Biochemist: The target is a zinc finger CGNR domain-containing protein from Actinomycetes.

Target sequence: MHINPYGSDAVVLACALHNQPPSSPAELDAVCAEHGLNLEEETTQKDLGQVLDFLDSWAAVPDPGTDEAARIGRVNELLAAWAGPPQLTDHARDGWHLHYRPAPASTARIVCTMLSVGTALFLIERGTDAIATCAAEGCRTVFADRSRNRTQRYCSPACANRQAVRRHRRRAR

Starting binder: SALAQLALMLAALAEEIEDPKVRRIVLDFLEALARGEATEEQAEEAKRHQKTSLVQMLVGLGLQIFRIMQREARRRQ

Structure prediction before any mutation:
Amino acid sequence: MHINPYGSDAVVLACALHNQPPSSPAELDAVCAEHGLNLEEETTQKDLGQVLDFLDSWAAVPDPGTDEAARIGRVNELLAAWAGPPQLTDHARDGWHLHYRPAPASTARIVCTMLSVGTALFLIERGTDAIATCAAEGCRTVFADRSRNRTQRYCSPACANRQAVRRHRRRAR
Amino acid sequence: SALAQLALMLAALAEEIEDPKVRRIVLDFLEALARGEATEEQAEEAKRHQKTSLVQMLVGLGLQIFRIMQREARRRQ
Repeated sequence: MHINPYGSDAVVLACALHNQPPSSPAELDAVCAEHGLNLEEETTQKDLGQVLDFLDSWAAVPDPGTDEAARIGRVNELLAAWAGPPQLTDHARDGWHLHYRPAPASTARIVCTMLSVGTALFLIERGTDAIATCAAEGCRTVFADRSRNRTQRYCSPACANRQAVRRHRRRAR
Repeated sequence: SALAQLALMLAALAEEIEDPKVRRIVLDFLEALARGEATEEQAEEAKRHQKTSLVQMLVGLGLQIFRIMQREARRRQ
């Protein structure tokens, strides 16, 4: 029920899907629902495939090997692919207003558009490196840095503690 | 502006909102964001309807756009 005023729920969902990609339409629905996105339309195998293709492309965002320009470029590519413009309707008798002609939006369109927009907004507000891979040795978990000072380096306190123990042991040797 | 385009992208998804009263409120807010004319009153009205999952995420992203726009406007003062 708690609403994140910064829209980070979309980025948290993107991270969750990236960290554990769903293997079925039902799993995609379940993960979306856990993050507050209940999908009314039937999720198809085609939707799953499109979301998985999106996640493969999105993976460049937290990749430590991606420089800032490449990261921004990838977000712009995702916006272009998924967040298409509204269409004018031919309701000419109502005059000059913009209608969003709804083709029923597929699960893939809903999910990937929201994740694209949410990623862009998160990077605008938090910094272009705010979606990152955990710095703990051996961890590949991706997270969104929601810390007050934008200083989060680890996906969890457990990884932070493990890395602190490793640093201490290296100093003692 | 890039923020206005993001608001229009969200408005396209708001057509999927089933409740016509909520759909109108959310669309009015997002379209006003796209025109740079969104008010605190519209933002608060949309916020009161963050009870369903689709509306929750759409409004959350819209509020984020609104706050960014407000921050930019104050910086120019």

Structural biologist: All structures and outcomes here are computed, so statements about binding describe predicted interface quality, untested by experiment.

Biochemist: What does R to E at position 71, in the binder's fourth helix, do?

Structural biologist: It is predicted to be neutral, so the starting design remains the baseline. The salt bridge to target E125 disappears and the glutamate finds no lasting partner, suggesting that this bridge is dispensable.

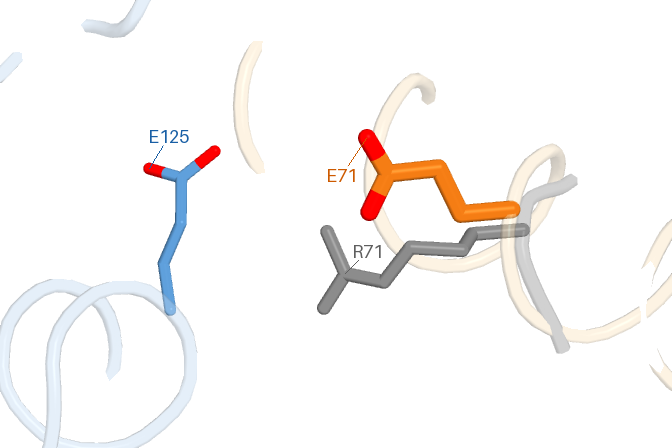
R to E at position 71 beside E125, with the old side chain gray, the new one orange and target residues blue. Each close-up shows one of several predicted models, with close polar atoms joined by dashes; some don't hold up in repeat predictions, and the text doesn't count them.

Biochemist: And E to R at position 72?

Structural biologist: Computed binding goes up, making this the baseline. The glutamate had no stable contact, while the arginine grazes target I124. Binder L6 and L61 gain packing on target A120 and A10, and binder L8 leaves target Y100. Positive charge may suit the neighborhood of the target's acidic E125.

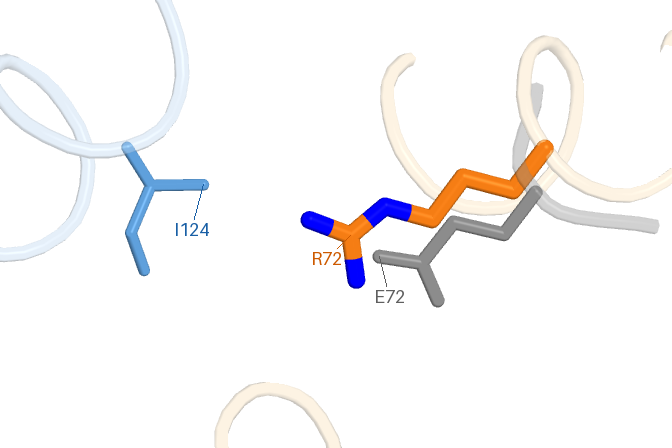
E to R at position 72, with target I124.

Biochemist: How about K to R at position 47, in the third helix?

Structural biologist: Predicted affinity is essentially unchanged, and lysine stays. It only brushes target P5, and arginine keeps the charge without forming a stable contact.

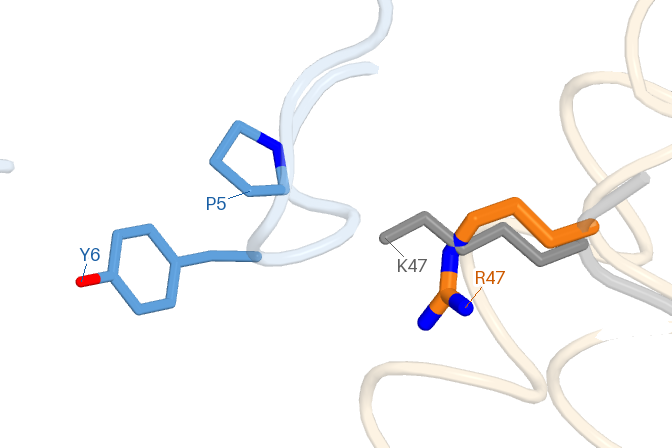
K to R at position 47, near target P5 and Y6.

Biochemist: What about L to G at position 8 with L to Q at position 13, both in the first helix?

Structural biologist: The variant comes out ahead in the prediction and becomes the baseline. Neither residue at position 8 holds a contact. L13 packed on target I110, T113 and M114, whereas Q13 lightly meets W82, A83, R109 and T113. The binder shifts: its E16 forms a salt bridge with target R109 and its S53 settles on L39 and I110, while its L6 and M9 lose some packing. The new placement may explain the gain, but neither replacement can be credited alone.

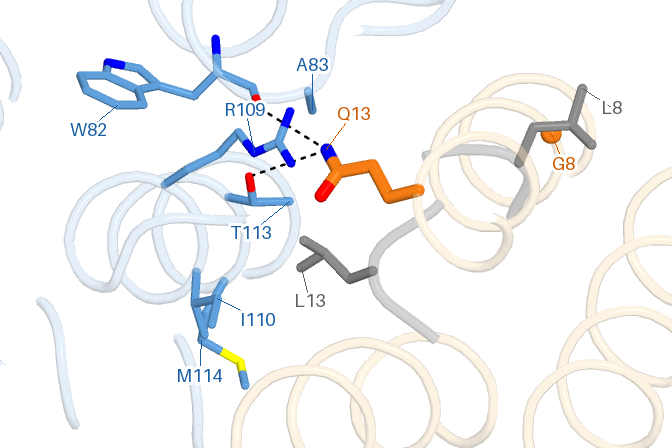
L to G at position 8 and L to Q at position 13, with target W82, A83, R109, I110, T113 and M114.

Biochemist: Then E to W at position 16?

Structural biologist: Computed binding holds level, so glutamate is kept. Tryptophan trades the salt bridge with target R109 for packing on P102 and A103, and binder Q13 gains a hydrogen bond to the target's G84 backbone. These changes may offset one another.

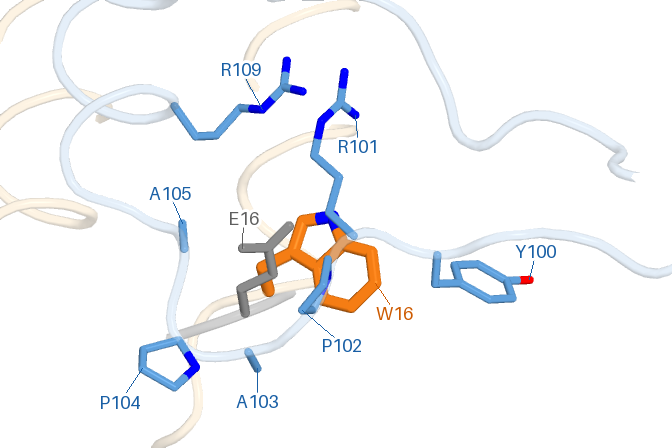
E to W at position 16, with target P102, A103 and R109.

Biochemist: What happens with L to F at position 61, in the fourth helix?

Structural biologist: The prediction is about even, and the baseline stands. Leucine rests on target M114 and V117, and the larger ring also reaches G118 and L121. The binder moves, however, losing contacts with target N38, L39 and I110 while gaining others through its first helix, perhaps canceling any benefit.

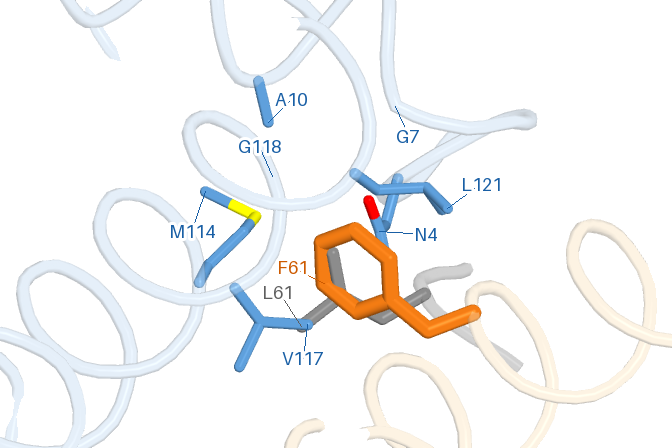
L to F at position 61, with target M114, V117, G118 and L121.

Biochemist: And M to L at position 57?

Structural biologist: Predicted affinity is lower, so methionine stays. Both side chains pack on target I110, T113 and M114, so their partners don't explain the drop. Binder S53 does lose target L39, and flexible methionine may fit this surface better than branched leucine.

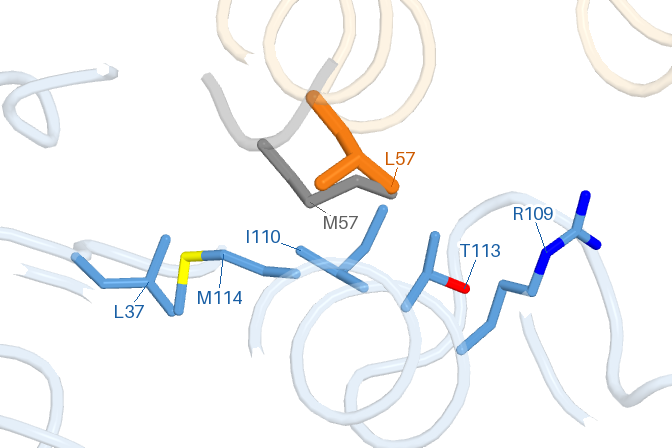
M to L at position 57, with target I110, T113 and M114.

Biochemist: How does I to H at position 68 fare?

Structural biologist: It comes out behind in the prediction and is dropped. Isoleucine lies against target L121 and E125, while histidine keeps only E125. A polar ring may suit this partly hydrophobic spot poorly, though the tryptophan variant also loses that L121 contact without penalty.

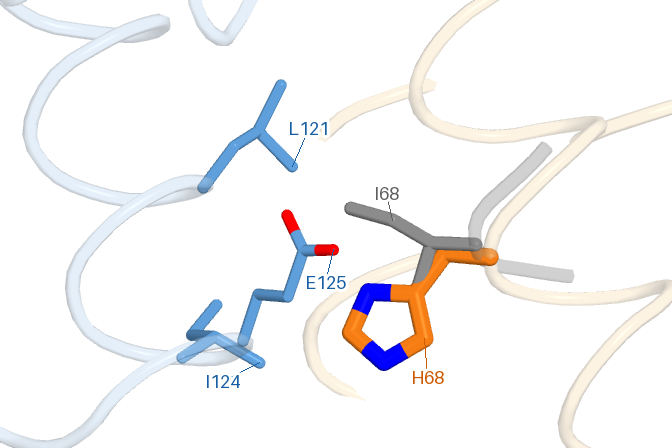
I to H at position 68, with target L121, I124 and E125.

Biochemist: What about L to Q at position 10 together with S to K at position 53?

Structural biologist: Computed binding goes down sharply, and neither is kept. L10 had no stable contact, and glutamine just skims target T113 and V117. Lysine retains serine's packing on target L39 and I110, adding hydrogen bonds to T107 and the E41 backbone. The contacts don't account for the loss. Placing polar or charged groups against hydrophobic surface could be costly, but either replacement might be responsible.

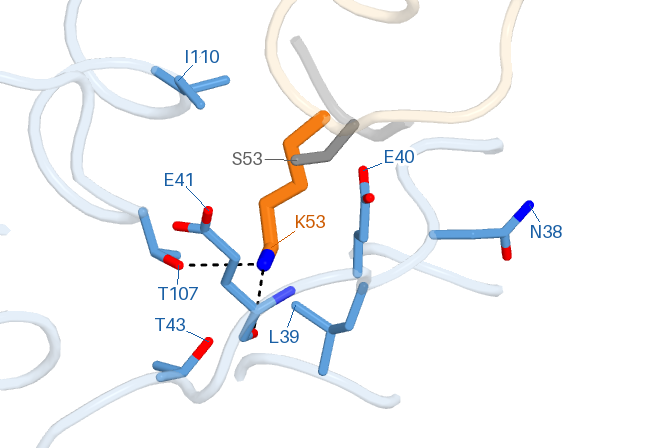
S to K at position 53, with target L39, E41, T107 and I110.

Biochemist: And L to Q at position 54 with L to N at position 61?

Structural biologist: The pair is predicted to be neutral, leaving the baseline as it is. Glutamine packs on target I110 as leucine did, and asparagine keeps V117 but loses M114. Together with the phenylalanine result, this suggests that position 61 tolerates quite different side chains.

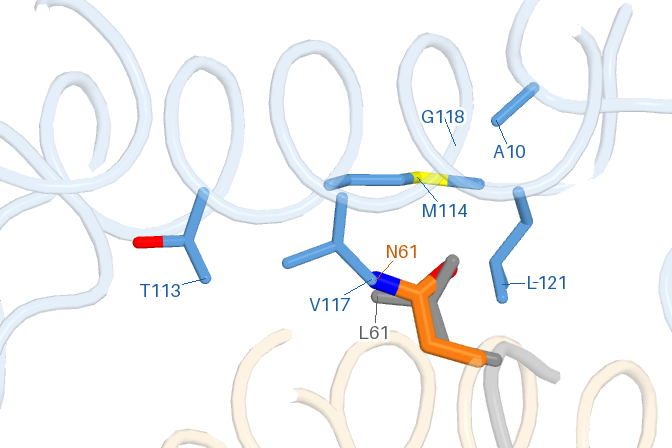
L to N at position 61, with target M114 and V117.

Biochemist: What does R to Q at position 67 bring?

Structural biologist: No real change in predicted affinity, so arginine remains. It has no steady partner in this baseline, whereas glutamine packs on and hydrogen bonds to target N4. Binder I68 meanwhile loses target L121, possibly offsetting that.

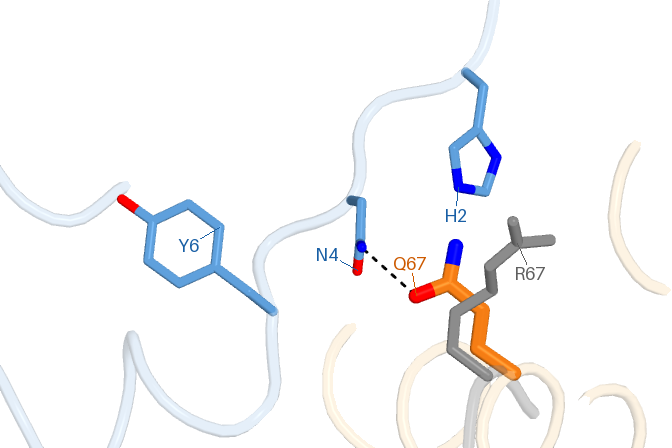
R to Q at position 67, with target H2, N4 and Y6.

Biochemist: How about S to F at position 53?

Structural biologist: That is predicted to be deleterious, and serine stays. The ring extends serine's packing on target L39 and I110 to L37 and V111, yet the extra contact doesn't help. Both variants with a larger residue here fall behind, so space may be limited.

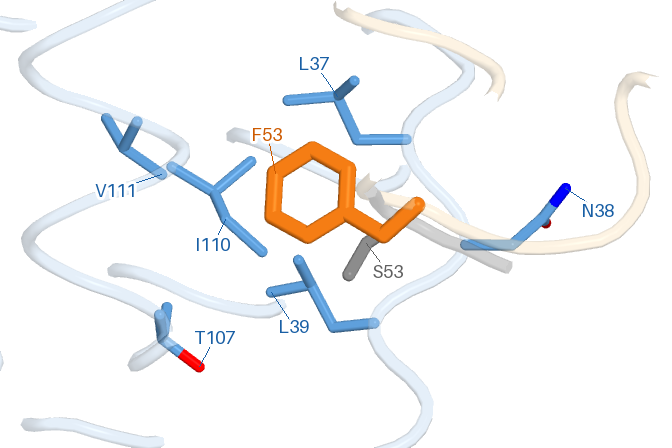
S to F at position 53, with target L37, L39, I110 and V111.

Biochemist: And Q to T at position 56 with R to K at position 72?

Structural biologist: Computed binding is about the same, and the baseline holds. Threonine exchanges glutamine's hydrogen bond to the target's N38 backbone for packing on L37. Lysine gives up arginine's light touch on I124 but keeps the positive charge, which may be what matters there.

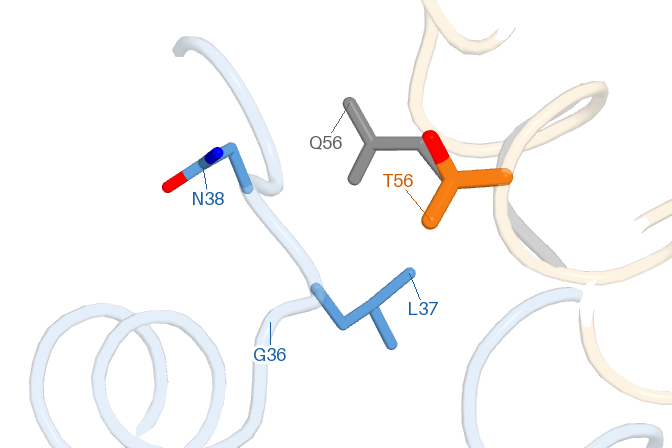
Q to T at position 56, with target G36, L37 and N38.

Biochemist: What about R to K at position 67?

Structural biologist: It is predicted to be neutral and isn't carried forward. Neither side chain holds a contact with the target here, and the charge is conserved.

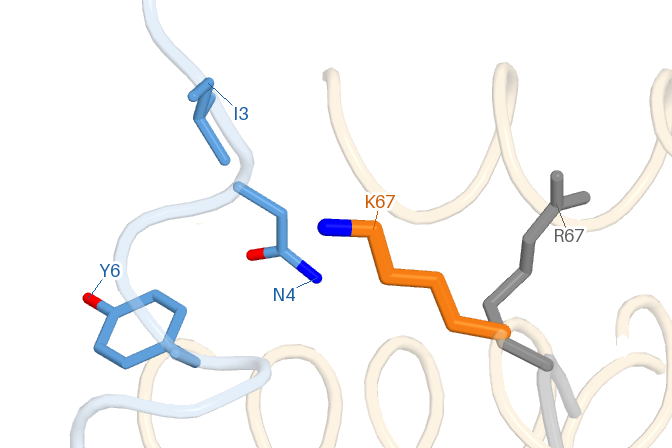
R to K at position 67, near target I3, N4 and Y6.

Biochemist: And R to E at position 71, on the present baseline?

Structural biologist: This time predicted affinity is higher, and the replacement is kept. Again the salt bridge to target E125 goes and glutamate has no partner. Elsewhere, binder A43 and L63 gain packing on target Y6, and binder Q64 hydrogen bonds to target D9. The benefit seems indirect and dependent on the earlier replacements.

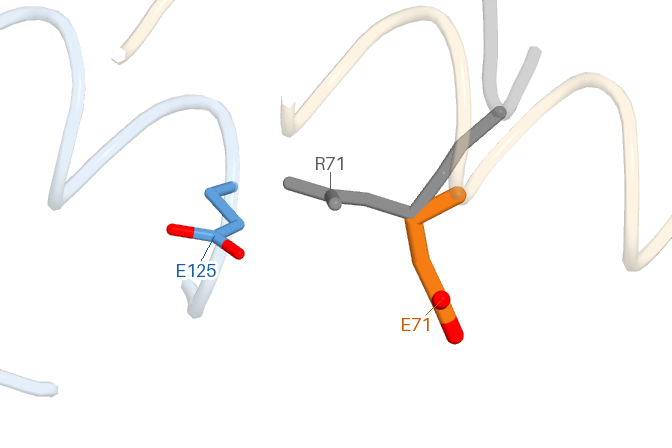
R to E at position 71, with target E125.

Biochemist: Which design is best overall?

Structural biologist: That last variant, with G8, Q13, E71 and R72. It comes out far ahead of the start in the prediction, with a confidently modelled interface.

Final binder: SALAQLAGMLAAQAEEIEDPKVRRIVLDFLEALARGEATEEQAEEAKRHQKTSLVQMLVGLGLQIFRIMQERARRRQ

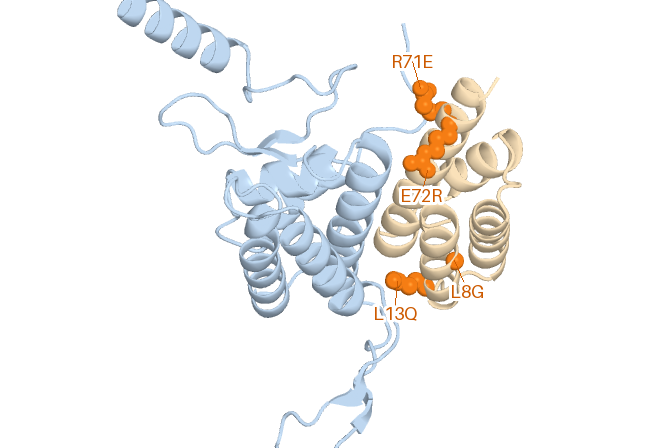
The final complex, with the target pale blue, the binder pale orange and side chains that differ from the start as orange spheres.

Biochemist: So what does this target want from a binder?

Structural biologist: The predictions favor a fourth helix laid along the target's hydrophobic I110, M114, V117 and L121. They prefer small serine at binder position 53, methionine at 57 and isoleucine at 68, while 61 is permissive.

Polar contacts surround that core in the final model. Binder Q13 and E16 engage target R109, Q56 bonds to N38, Q64 to D9, and R67 bridges D9 and E125, though positions 16, 56 and 67 tolerated replacement in the preceding baseline. Binder A43, K47, L63 and F66 gather on target Y6. A positive residue is favored at 72, where arginine bonds to the target's I124 backbone, and in that setting glutamate is favored at 71.

The predictions argue against bulk at 53, leucine at 57, histidine at 68, and Q10 combined with K53. They also caution against assuming that an added contact or a preserved salt bridge means a better design.